Binder replacements against an amidohydrolase 3 domain-containing protein

The target is an amidohydrolase 3 domain-containing protein from a Gemmatimonadaceae bacterium.

Target sequence: MTADVMPVTLVLVNGRIRTGDARRPVADAMIVSGERLALVASSAEVRKFAGADARVIDMRGAKVVAMPDPDGVLRRGARASFAVFAQTDESEKFRMIDGEILVDELS

Starting minibinder: SNENTMDFDEIEDLARKLADTPDVQRTFRPYVEALEELRAVPPGSAEAHHAEDRIGFAIDMMVEVRRAYRRRQAAQ

Co-folded model of the target and the binder:
Amino acid sequence: MTADVMPVTLVLVNGRIRTGDARRPVADAMIVSGERLALVASSAEVRKFAGADARVIDMRGAKVVAMPDPDGVLRRGARASFAVFAQTDESEKFRMIDGEILVDELS
Amino acid sequence: SNENTMDFDEIEDLARKLADTPDVQRTFRPYVEALEELRAVPPGSAEAHHAEDRIGFAIDMMVEVRRAYRRRQAAQ
Repeated sequence: MTADVMPVTLVLVNGRIRTGDARRPVADAMIVSGERLALVASSAEVRKFAGADARVIDMRGAKVVAMPDPDGVLRRGARASFAVFAQTDESEKFRMIDGEILVDELS
Repeated sequence: SNENTMDFDEIEDLARKLADTPDVQRTFRPYVEALEELRAVPPGSAEAHHAEDRIGFAIDMMVEVRRAYRRRQAAQ
């Protein structure tokens, strides 16, 4: 009835993402939809899709590392599995596995 | 419900039929902007790949809108 009109959108912006994707090796934002990354791009590009009801998390310049393999690929269609480490002291501020939030110190 | 692809004319028709749906309106404008960028940049460039990703996401969103629309029609 309501679930399939649009995916629930979680948006993370202002990060430092090494994607592992030669076509776009660096990005600073992601859209998460379900268990997967729906878009990996710049914050400006991602914000064009965010509505007033989108949940937006500011990563505050933090480093994004793929999980479980840090050399994994973060691109459109990849599993939404990654961790976010603070720029200042490298503490873990956010962790997601297959779209499930396990650690959230950014909200 | 069995279609995995959608051409651009079909997307525009869907957008017009559901124009008062906020999620469709939010997706359609960035789709048009990305399509215009794709046409303006060299094929195979990094910029073309970036635009293609945005188009792909916008199409995925509109496919979900089409599935919802078809379910409403079938449920009457």

Every structure here, and every gain or loss in binding, is a computational estimate rather than a measurement.

1. When D53N+F57L+E64K is modeled, the complex is strongly destabilized. All three sit on binder helix 3, where D53 rests against target R76, F57 covers target I31, A38 and F49, and E64 grazes target V5. The mutant has no reliable placement; leucine may be too small for that hydrophobic patch.

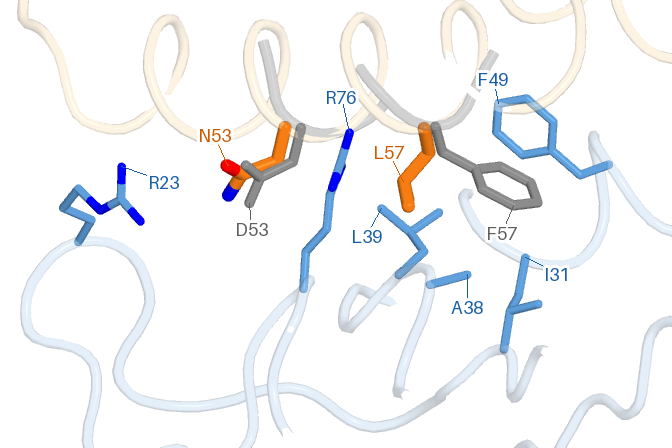
F57L and D53N overlaid on the baseline pose near target I31, F49 and R76, with old side chains gray, new ones orange and target residues blue. In every panel, a dashed line is a polar contact in that particular model; a bond that most other predictions lack is treated as absent in the text.

2. E33D+A58I+E64K+R72K is predicted to weaken binding greatly. In the baseline, E33 on helix 2 pairs with target K48, A58 lies against target F49, and E64 and R72 only brush target V5. Aspartate may fall short and isoleucine may crowd the ring, but no dependable pose remains to check.

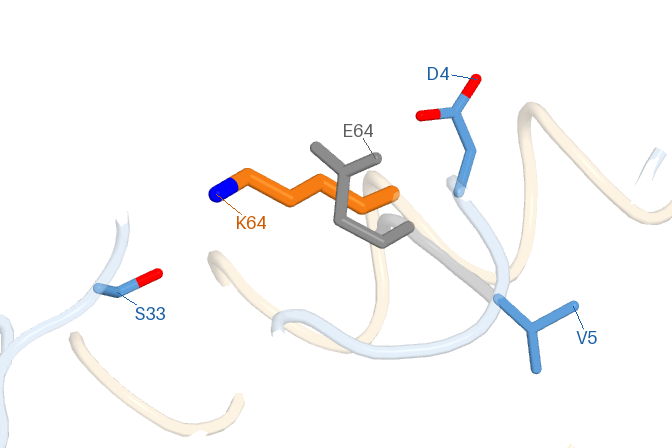
E64K overlaid on the baseline pose near target D4, V5 and S33.

3. D23W+M61W+A68S registers as a large predicted affinity gain. W23 on helix 2 keeps the contact with target M6, while S68 trades packing on target V5 for a hydrogen bond to target D4. Binder D53 now forms a salt bridge with target R76. W61 only skims target M6, P7 and S33, whereas methionine packed against target M6, P7 and F49, so the contacts explain the gain only partly. This mutant becomes the baseline.

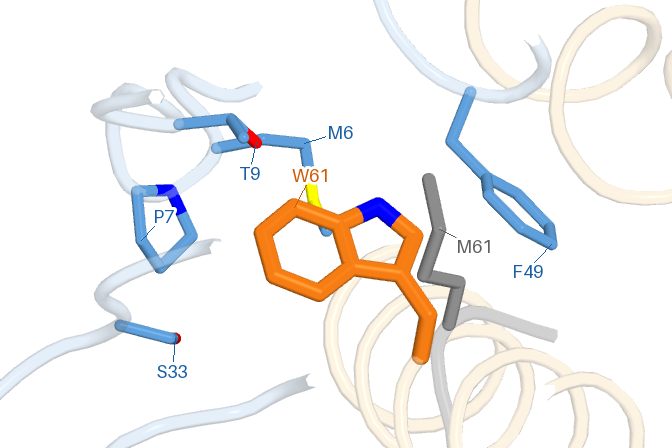
M61W beside target M6, P7, S33 and F49.

4. Modeling D53Q+F57D+R72M leaves the complex far less stable, with no convincing pose. The replacements remove the salt bridges from D53 to target R76 and from R72 to target D4. They also put a carboxylate where F57 covers target I31, A38, L39 and F49, probably a costly place for a charge.

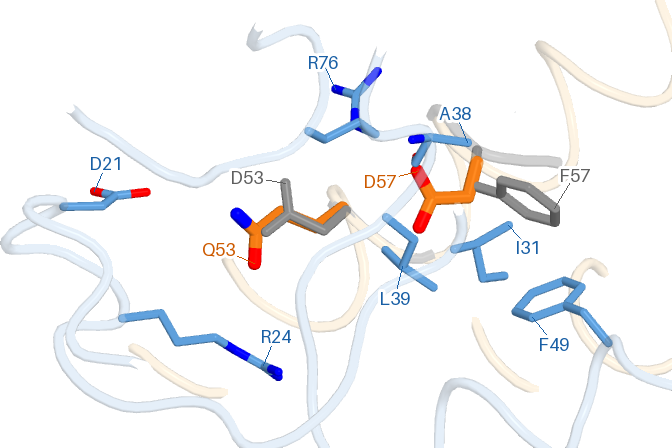
F57D and D53Q overlaid on the baseline pose near target I31, L39, F49 and R76.

5. P30Y+H49Q+D53E sharply weakens predicted binding. Baseline P30 fits against target K48 and F49, binder H49 against target R23, and D53 pairs with target R76. Glutamate keeps the charge, so its extra length or the bulk of tyrosine could matter, but the mutant finds no settled position.

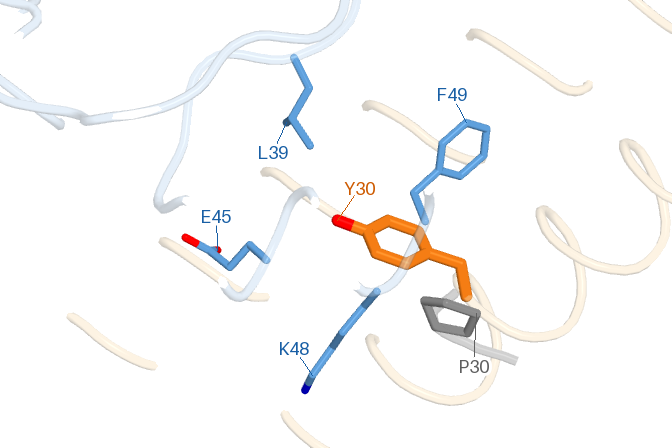
P30Y beside target E45, K48 and F49.

6. For E64D+V65A+R71K, the prediction is a large affinity loss. None of these helix 3 residues touches the target consistently in the baseline, yet the pose becomes uncertain. The contacts offer no explanation.

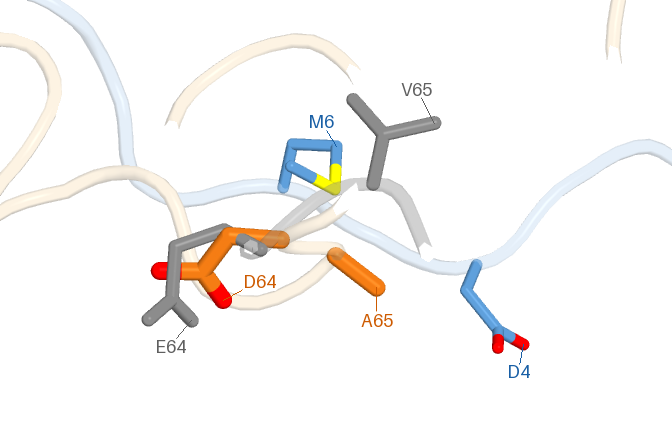
E64D and V65A overlaid on the baseline pose near target D4 and M6.

7. With H49D+H50W+G56Y+S68R, the modeled complex is greatly destabilized. D49 turns packing on target R23 into a salt bridge, and Y56 packs on target R76, which glycine hardly reached. W50 stays against target R24 but loses histidine's hydrogen bond, and R68 leaves target D4 for target V5, M6 and P7. The binder shifts, and its D53 switches salt bridges from target R76 to R75. The new contacts apparently do not repay this rearrangement.

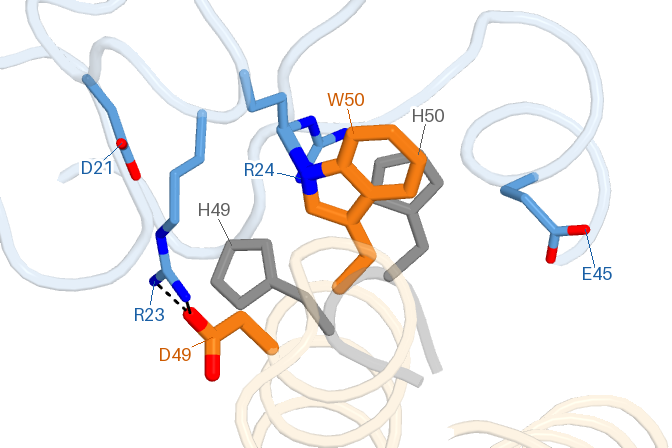
H50W and H49D beside target D21, R23 and R24.

8. R26Y+G56N+E64S is expected to weaken binding severely, and no reliable pose emerges. R26 on helix 2 lies against target G51 and pairs with the target's D53, a salt bridge tyrosine cannot make. G56 and E64 have little or no contact, though a side chain at 56 could crowd target R76.

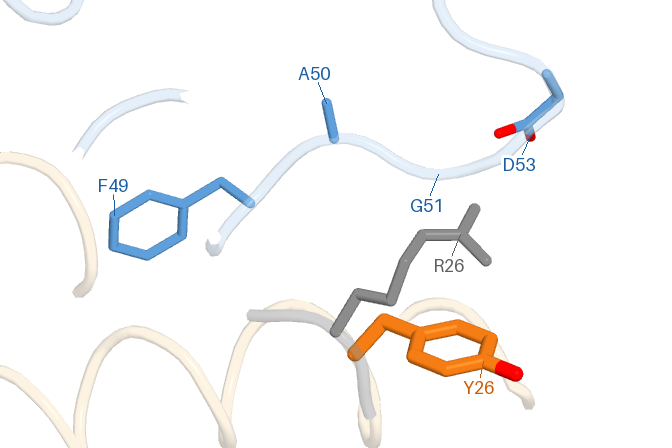
R26Y overlaid on the baseline pose near target F49, G51 and D53.

9. H49F+F57L+R72E comes out as a large predicted loss, without a trustworthy placement. A nonpolar ring replaces the histidine beside target R23, and leucine again shrinks the cover over target I31, A38, L39 and F49. Glutamate also replaces the arginine paired with target D4, plausibly turning attraction into repulsion.

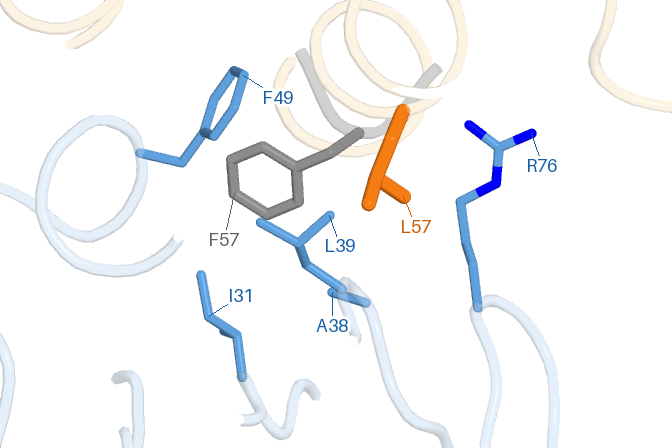
F57L beside target I31, A38, L39 and F49.

10. When D9E+W23N+H49N+R54M is modeled, the complex is stabilized. Where tryptophan leaned on target M6, N23 hydrogen-bonds through its backbone to target D4 and also bonds to the backbone of target V5. N49 adds backbone-mediated hydrogen bonds to the packing on target R23. M54 still packs on target E45 and F49, giving up the E45 salt bridge but removing a positive charge near target R24. Position 9, on helix 1, stays clear of the target. Binder E52 gains a salt bridge to target R23, while H50 loses its hydrogen bond to target R24 and D53 its pairing with target R76. The new polar contacts and reduced repulsion may share the credit, and all four replacements enter the baseline.

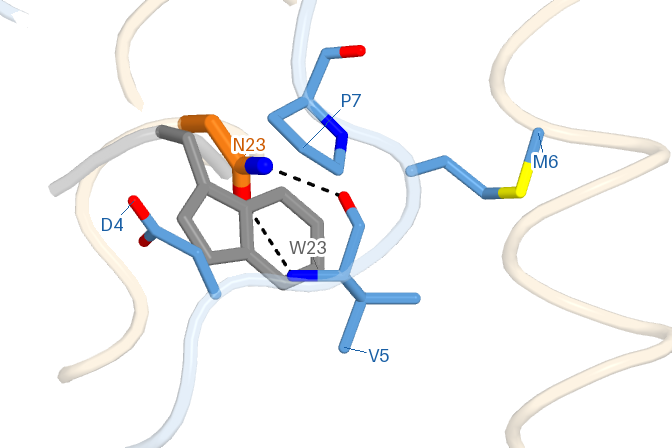
W23N beside target D4, V5, M6 and P7.

11. N23Y+R26K+P30L markedly weakens computed binding. Y23 packs on target P7 and V8, abandoning the hydrogen bonds to target D4 and V5. K26 moves from target F49, A50 and G51 to hydrogen-bond with the backbone of target K48, and L30 keeps proline's partners. Binder E33 loses its salt bridge to target K48, so helix 2 seems loosened at both ends of its contact surface.

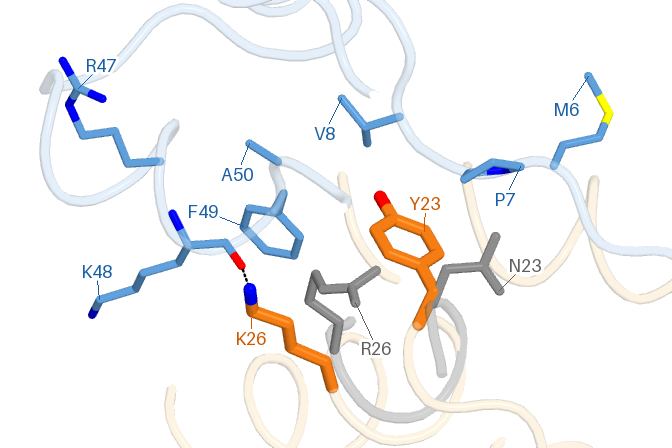
N23Y and R26K near target P7, V8, K48 and F49.

12. The estimate for N23H+N49Y+R72W is a steep drop in affinity. H23 packs on target V5 and P7 without asparagine's hydrogen bonds. Y49 still touches target R23 but hydrogen-bonds to target D21 instead, and position 72 makes no lasting contact either way. Binder E52 loses target R23, and salt bridges regained by binder R26 and D53 apparently do not compensate.

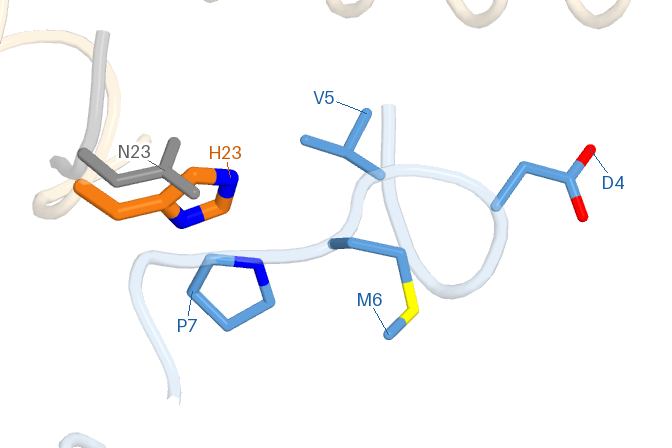
N23H beside target D4, V5, M6 and P7.

13. Modeled with D20I+D53E+E64N, the complex is much less stable. I20, in the loop before helix 2, loses aspartate's contact with target T2, and N64 slips off target M6. D53 bridges both target R23 and R24, whereas E53 holds only R24, suggesting that length matters as well as charge.

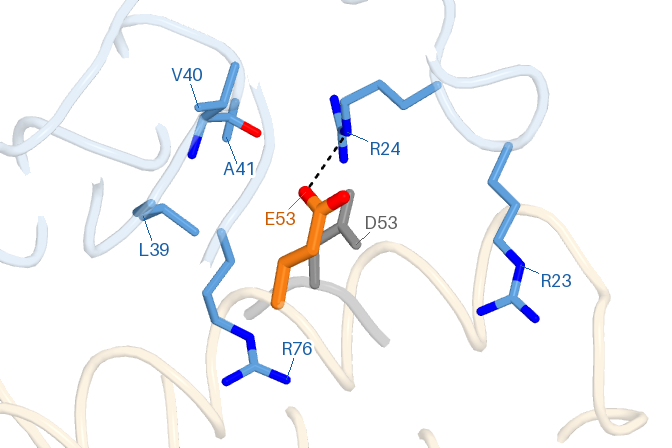
D53E beside target R23, R24 and R76.

14. N23P+P30S+S68A is predicted to weaken binding substantially. P23 packs on target M6, but proline has neither a backbone NH nor a polar side chain, and the hydrogen bonds to target D4 and V5 disappear. S30 retains target F49 but loses target K48. A68 sits closer against target V5 than serine, while W61 loses its hydrogen bond to the backbone of target M6. Packing seems a poor substitute for these bonds.

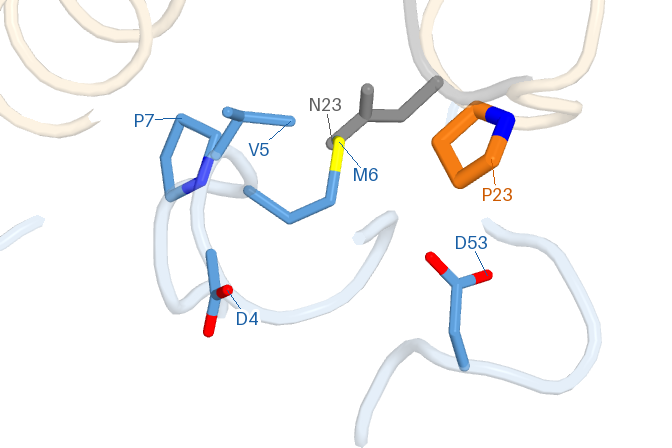
N23P beside target D4, V5, M6 and P7.

15. P22F+D53A+F57Y+W61I shows a large computed affinity loss and no credible pose. Phenylalanine replaces the proline against target D4, alanine cannot pair with target R23 and R24, and isoleucine cannot reproduce the indole's hydrogen bond to target M6. Y57 adds a hydroxyl that may suit the hydrophobic patch poorly.

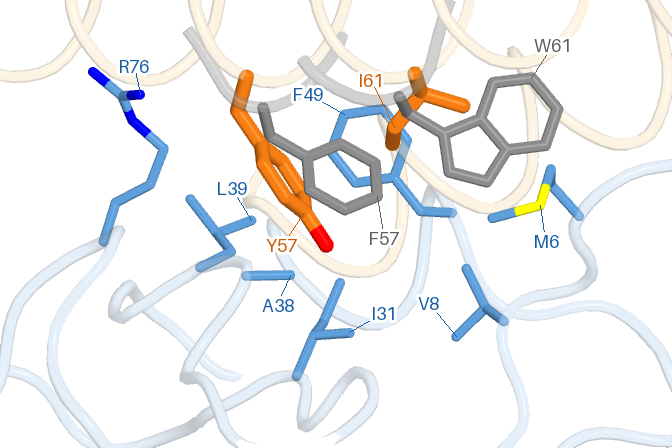
F57Y and W61I overlaid on the baseline pose near target M6, I31, L39 and F49.

16. When T21I+D53F+F57Y+V65P is modeled, the complex is heavily destabilized and its placement is unresolved. Baseline T21 packs on target D4 and V5, and V65 on target V5 and M6. The mutant again removes the acid facing target R23 and R24 and adds a hydroxyl at 57, while proline probably distorts helix 3.

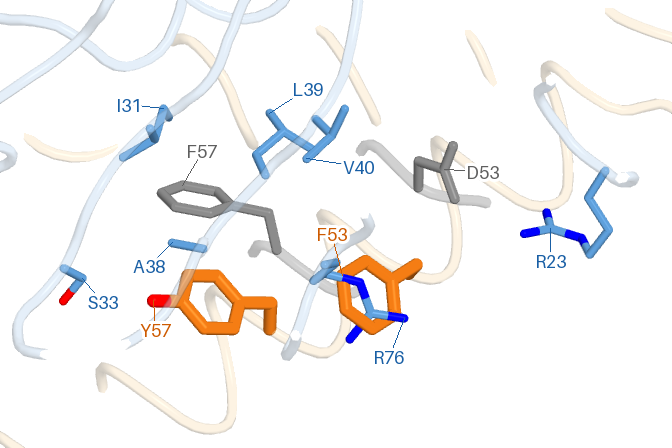
F57Y and D53F overlaid on the baseline pose near target R23, I31, L39 and R76.

The best design is mutant 10, carrying D9E+D23N+H49N+R54M+M61W+A68S relative to the start. Its predicted binding is far better than the starting design's, and its interface is modeled with confidence.

Final sequence: SNENTMDFEEIEDLARKLADTPNVQRTFRPYVEALEELRAVPPGSAEANHAEDMIGFAIDWMVEVRRSYRRRQAAQ

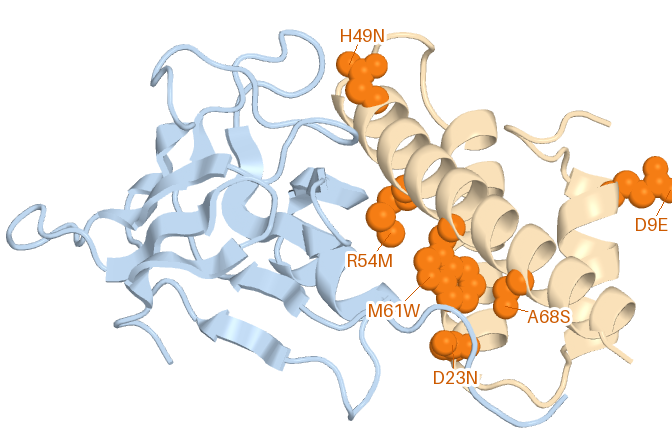
The final complex, with the target pale blue, the binder pale orange and side chains that differ from the start as orange spheres.

No replacement is tested alone, so these preferences are inferences. The predictions favor a nonpolar core, with binder F57 over target I31, A38, L39 and F49, and binder P30 and M54 also against target F49. Around it, they favor acids facing the target's basic residues: binder E33 to K48, E52 to R23, D53 to R23 and R24, and D60 to R76. Small hydrogen-bonding side chains suit binder positions 23 and 49, where asparagines engage target D4 and V5, and target R23, respectively. Binder W61, E64 and V65 hold target M6, and binder R26 lies along target F49 to G51.

The predictions disfavor mutants that replace binder F57 or D53, even conservatively, that swap either asparagine for a ring, or that put proline into helix 3.